# Shaping a minibinder against aryl-sulfate sulfotransferase

Our target is aryl-sulfate sulfotransferase from Phyllobacteriaceae.

Target sequence: MNGPAGPAPQSGSPQSGSIVRKRSISIRGHATSFSLEDAFFEIVEAIARQRGISLAALVAEIDDNRDKRANLSSALRLHALEWVKSGGRIEE

Starting binder: SLSELLDKFVEAASRFIEAVRSGKISEYFAAEEEEEEENAEAIEIYRELVKAATEYVDAYKNQ

Here is the predicted structure of the unmutated complex.
Amino acid sequence: MNGPAGPAPQSGSPQSGSIVRKRSISIRGHATSFSLEDAFFEIVEAIARQRGISLAALVAEIDDNRDKRANLSSALRLHALEWVKSGGRIEE
Amino acid sequence: SLSELLDKFVEAASRFIEAVRSGKISEYFAAEEEEEEENAEAIEIYRELVKAATEYVDAYKNQ
């Protein structure tokens, strides 16, 4: 069984967590994409893991709650920030 | 220390959230588009946030 991590980069040594990457996931049969810094993506993955849900399920929940004035990437970033402010911790 | 890095991240997150609430940061805030935004203060707040988040996450994963 493969780990829950997303696709690995082709290089063996990450240099920075600030890299912005485009990700695509399917929500209710529609391709949905967002661009997110690696550090925030790691936090979003940790949130989903701690809640026991898939990344797609968490993103769908956030997308459902977001104001149409905020794009999905911004909503994901804010969710991660609010989680950390409220005492959330990365536990791996 | 991880505690110091977390404190810095929470502080930077608070500044960013307040800037969004006050309208200083665009609701279309995306990393690549923000670097071409007119608002230098928004860019600075974003860059501080990313630096603090990166340092915290990297330190935690490398323990």

Every structure and change in binding here is a computational prediction, not an experimental observation.

## The first helix and the target's C-terminal region

We begin with S14T in the binder's first helix, and it is predicted to be harmless. Serine only grazes target K85, and threonine, with its extra methyl, does the same. The starting design remains our baseline, the best design so far.

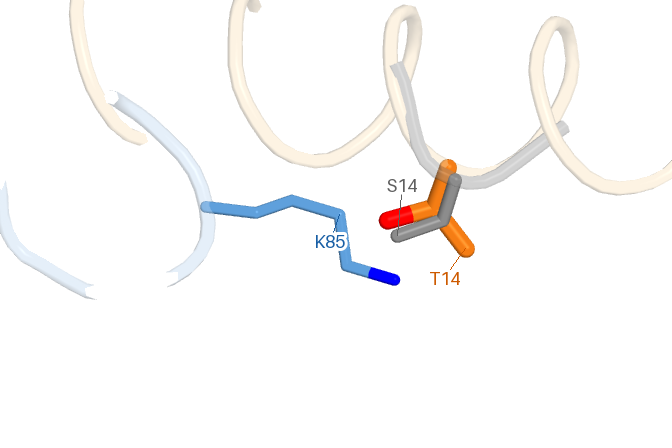
S14T beside target K85, with the old side chain gray, the new one orange and target residues blue. These views use one predicted model apiece and draw its polar contacts as dashes; the description keeps to bonds found in a majority of the models.

V10R gives a predicted gain. Valine merely brushes target V84 and K85, whereas arginine lies against V84 and G87 and hydrogen-bonds to the backbone of V84, G87 and G88. Its reach and hydrogen-bond donors probably outweigh the like charge of nearby target R89. R10 joins the baseline.

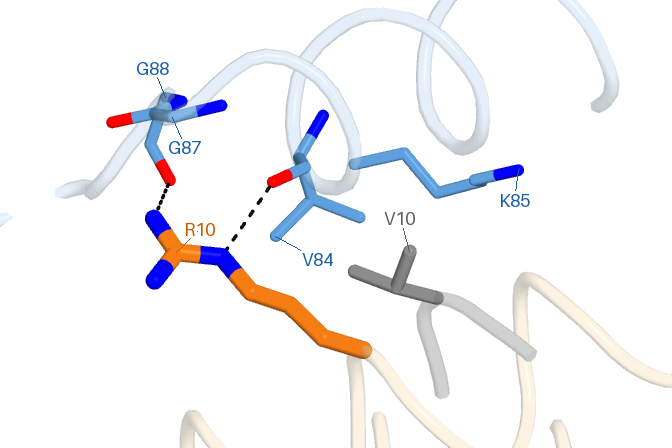
V10R with target V84, K85, G87 and G88.

Now take R10F+Y46R, which comes out far behind in the prediction. Phenylalanine touches target K85 but cannot make arginine's backbone bonds. In the binder's third helix, R46 loses tyrosine's hydrogen bond to target E37. The whole binder shifts, and either mutation could be responsible.

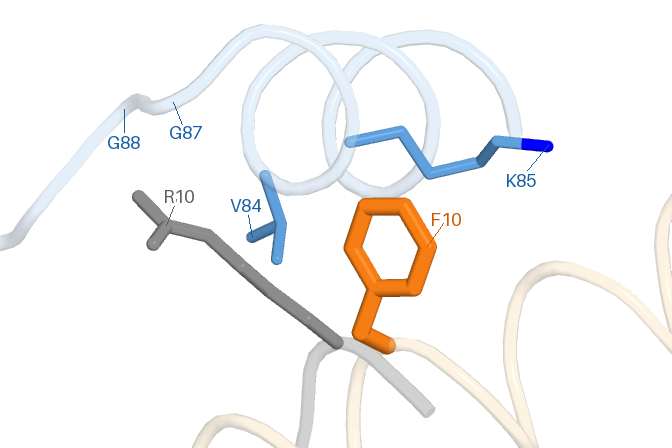
R10F with target V84, K85, G87 and G88.

## Along the first and third helices

L49W brings a large predicted loss. Leucine sits against target F40 and L81; tryptophan keeps both and reaches R77. But binder F16 loses its packing with target R77, as does binder Y46 with target E37, suggesting that the bulky ring disturbs its neighbours.

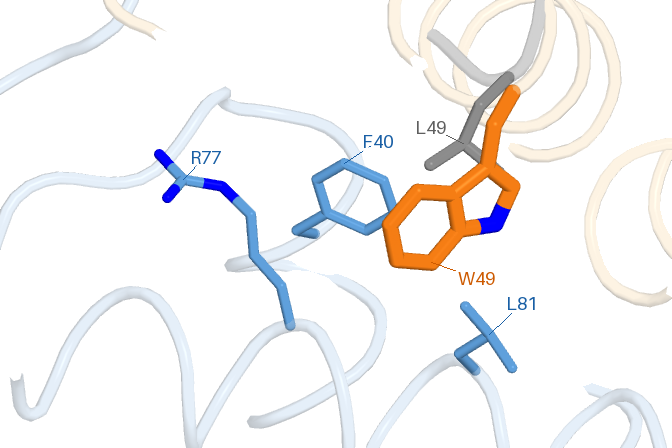
L49W among target F40, R77 and L81.

With Y60W, predicted affinity is essentially unchanged. Either ring rests on target I90 and E91, so the larger one seems to add little. We keep tyrosine.

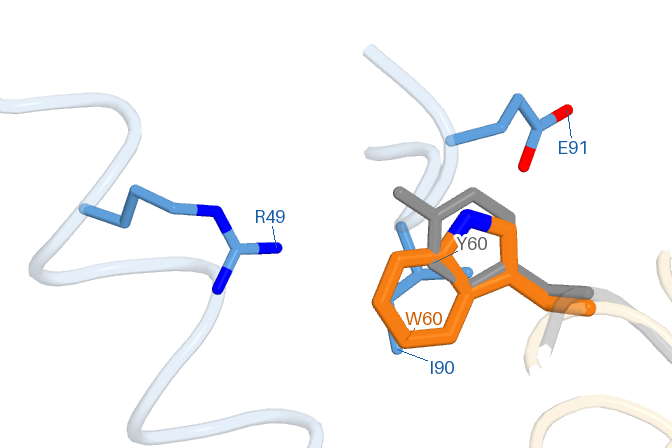
Y60W near target R49, I90 and E91.

R10K+K51L+V57I underperforms in silico. Lysine preserves the charge and the contact with target V84, but not the backbone bonds. Binder L51 only skims target S16, while I57 keeps target A39 and I90 and loses E42 and I43. We cannot separate these effects.

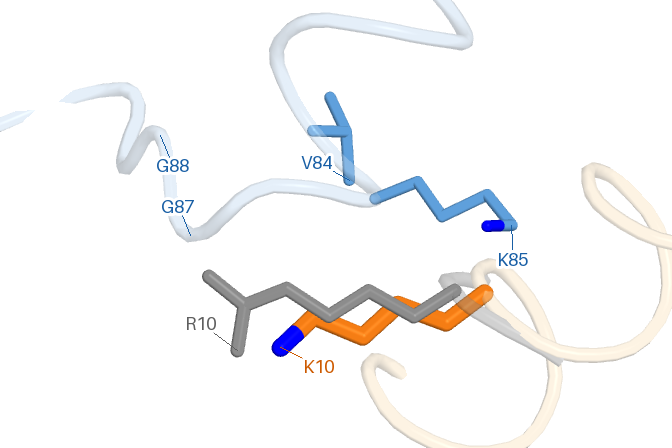
R10K with target V84, K85, G87 and G88.

R10V+K24L is predicted to be harmful. Valine touches target V84 and K85 without bonding to the backbone. Binder position 24 makes no lasting contact either way, so the missing arginine is the likelier cause.

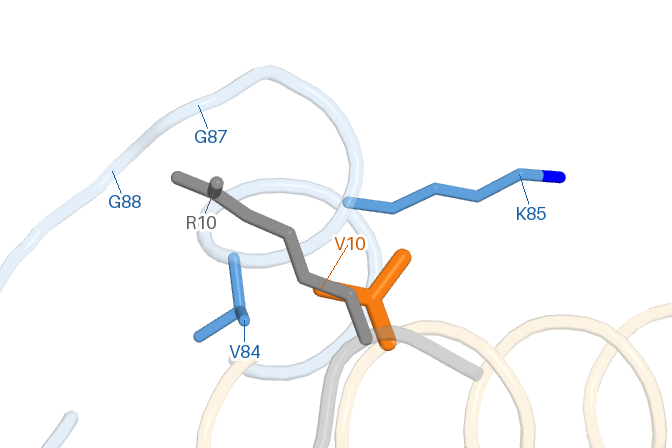
R10V with target V84, K85, G87 and G88.

What about K61N? It comes out level in the prediction. A salt bridge with target E42 becomes a hydrogen bond, so a neutral polar partner apparently suffices. The baseline keeps lysine.

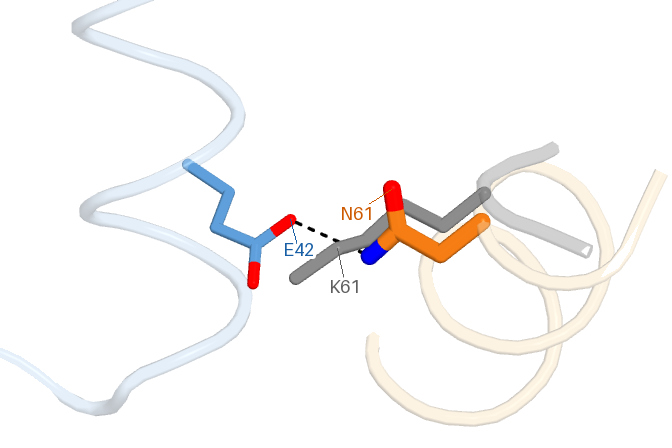
K61N opposite target E42.

For R10L, predicted affinity is lower. Leucine offers target V84 and K85 a hydrophobic surface but no hydrogen bonds, and binder Y56 loses its hold on target I90. This single mutation suggests that packing alone cannot replace arginine.

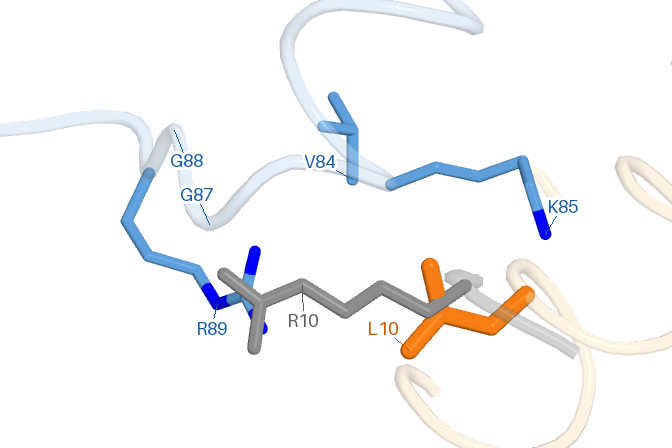
R10L with target V84, K85 and G87 through R89.

## The binder's loop and its flanking helices

E27K+Y28N outperforms the baseline in silico. Binder K27 keeps its backbone bond to target S74 and adds a salt bridge with D67, despite nearby R69. Binder N28 gives up tyrosine's packing against target R69, keeps the bond to its backbone, and adds hydrogen bonds to N71. This polar target loop plausibly suits both newcomers, though neither is tested alone. We carry both forward.

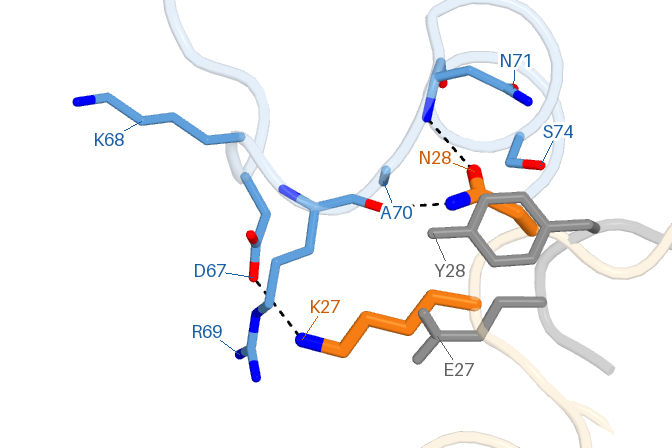
E27K+Y28N along target D67 through N71 and S74.

F29D+N62G produces a predicted loss. Phenylalanine hardly meets target S74 and R77, while binder D29 gains a backbone bond to S74 and a salt bridge with R77. Binder position 62 stays off the target. Those new contacts don't explain the result, although binder N28, V50 and V57 each lose some packing.

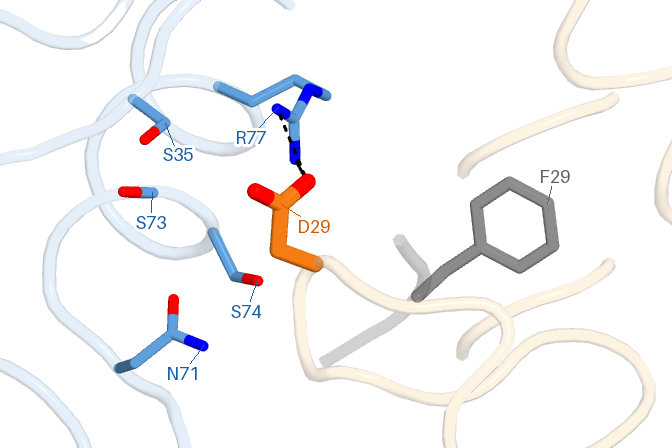
F29D near target N71, S74 and R77.

Back in the first helix, R10P is predicted to be very harmful. Proline retains only the contact with target V84, and binder F9 loses target F40. Besides removing arginine's hydrogen bonds, proline may distort the helix.

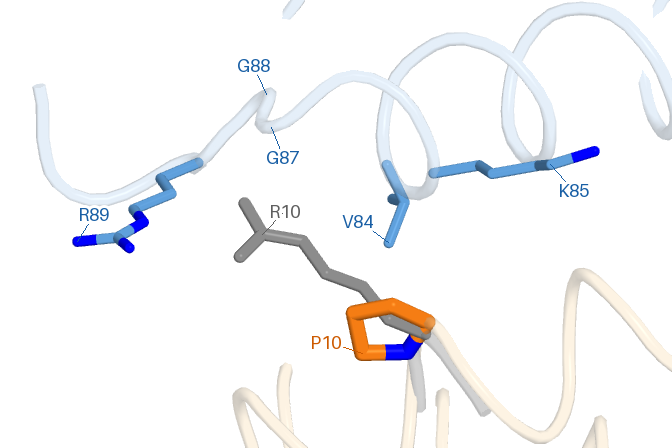
R10P with target V84, K85 and G87 through R89.

## The hydrophobic patch and its rim

S14V+L49F+A53T falls far behind in the prediction. Binder V14 still meets target K85, F49 adds target I43 to F40 and L81, and T53 touches target A39 instead of F40. Meanwhile, binder F9 loses target F40 and L81. Added bulk may be crowding this patch, though we cannot blame any one mutation.

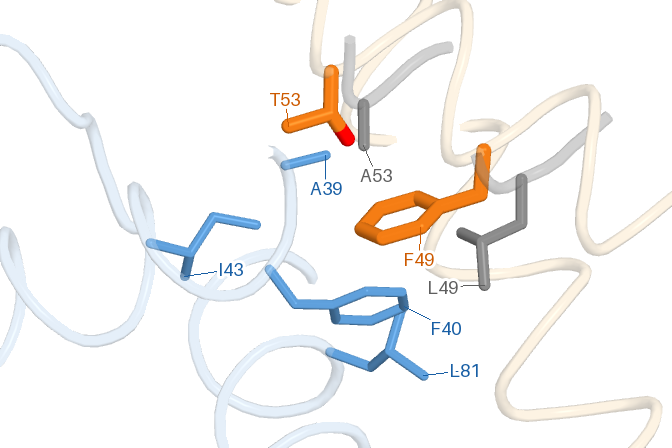
L49F+A53T with target A39, F40, I43 and L81.

L6Y+F29E+Q63I lowers predicted affinity. Where leucine touches target R89, tyrosine also reaches V84 and bonds to the backbone of G87 and G88. Binder R10 loses those very bonds, which looks like competition. Binder E29 also loses phenylalanine's faint contacts, and position 63 has no steady partner before or after.

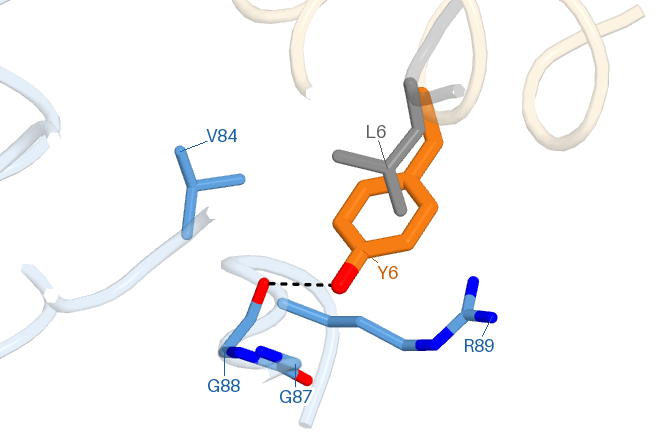
L6Y with target V84, G87, G88 and R89.

Next, R10K+K27E+V57L underperforms the baseline in silico. Binder K10 again touches target V84 without arginine's backbone bonds. Binder E27 forms a salt bridge with target R69 instead of D67, whose negative charge it now faces, and binder L57 loses target E42 and I43. The lost arginine fits what we have already seen, but any of the three mutations may contribute.

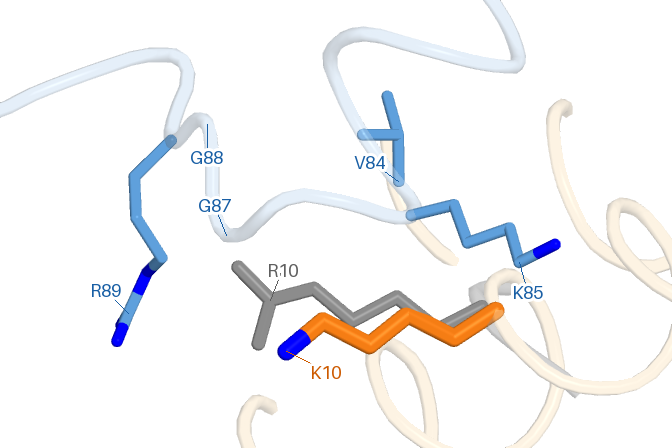
R10K with target V84, K85 and G87 through R89.

Y46W is neutral in the prediction. Tyrosine's hydrogen bond to target E37 gives way to broader packing across E37, F40 and R77, apparently an even trade. Y46 stays.

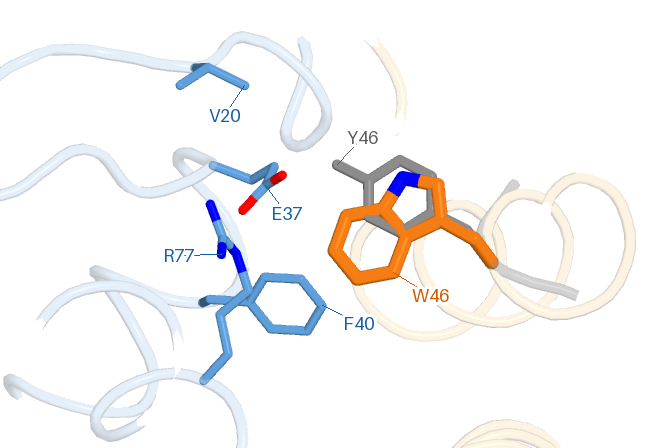
Y46W among target V20, E37, F40 and R77.

S14T+L49A+Y60W comes out ahead in the prediction. Binder T14 keeps target K85, W60 keeps target I90 but loses E91, and A49 nearly withdraws from target F40 and L81. Elsewhere, binder R10 gains target K85, Y56 gains target I43, and the F29 backbone bonds to target R77. Since S14T and Y60W are each neutral on earlier baselines, the smaller alanine may be letting the binder settle, but L49A is never tested alone. All three enter the baseline.

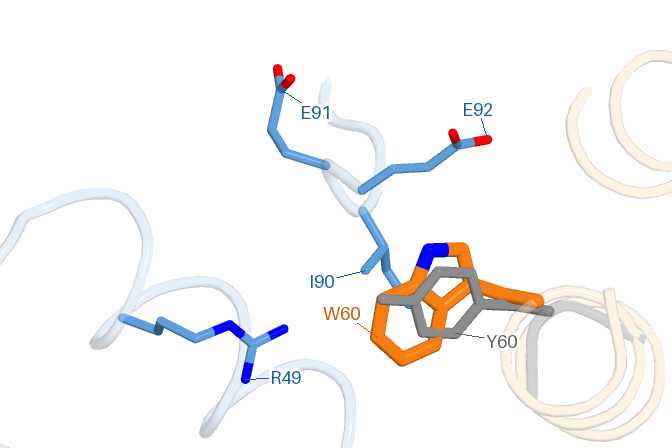
Y60W near target R49, I90, E91 and E92.

A30R makes no real predicted difference. Neither alanine nor arginine engages the target steadily from this loop position, and the baseline stands.

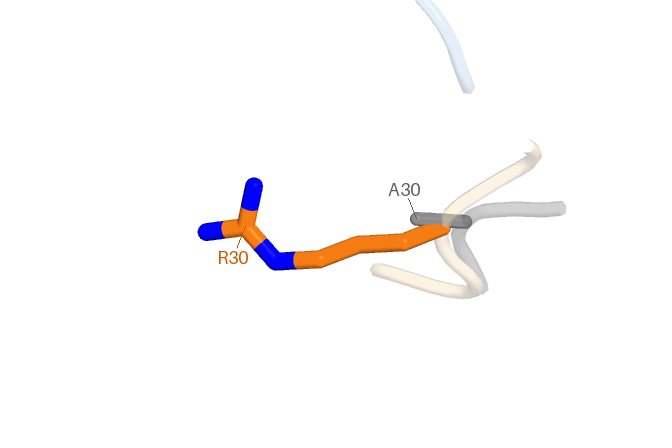
A30R, with no target residue close enough to draw.

S3E+A30R+D58N ties with the baseline in silico. None of the original residues has a steady partner. Now binder E3 forms a salt bridge with target R89, R30 grazes target N71, and N58 remains free. Perhaps a charge pair on a target loop gains little over contact with water. We keep none of them.

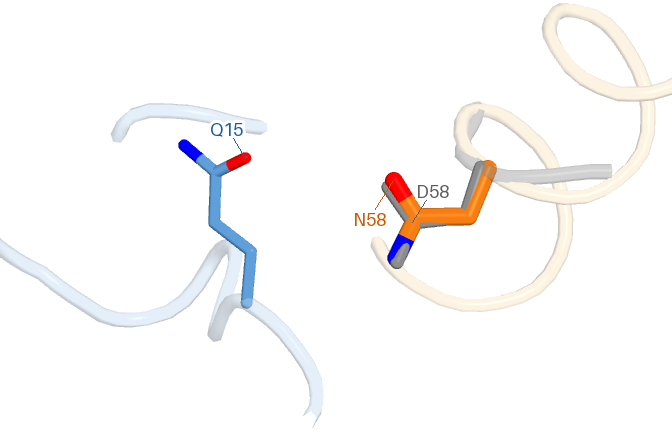
D58N near target Q15.

## The interface as a whole

The best design carries V10R+S14T+E27K+Y28N+L49A+Y60W, a large predicted gain over the start, with a confidently modelled interface.

Final binder: SLSELLDKFREAATRFIEAVRSGKISKNFAAEEEEEEENAEAIEIYREAVKAATEYVDAWKNQ

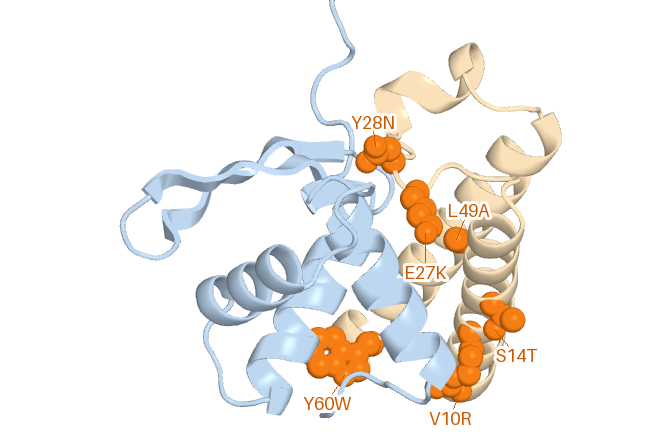
The final complex, with the target pale blue, the binder pale orange and mutated side chains as orange spheres.

So what does this target want? The predictions favor a hydrophobic face: binder F9, A13, F16, I17, V50, A53 and V57 cover the patch around target F40, I43, L78, L81 and V84, with aromatic residues at binder positions 56 and 60 against target I90.

They favor arginine at binder position 10, bonding to the backbone where the target's helix ends. Every mutant that replaces it falls behind. In the binder's loop, they favor K27 and N28 together, facing target D67 and N71. Binder position 46 accepts tyrosine or tryptophan beside target E37, and position 61 accepts lysine or asparagine beside target E42.

They disfavor aromatic bulk at binder position 49, where the best design has alanine, and proline at 10. Less certainly, since these come with other mutations, they disfavor acids at 29 and a tyrosine at 6 that may compete with R10. Judge each new contact together with what its neighbours lose.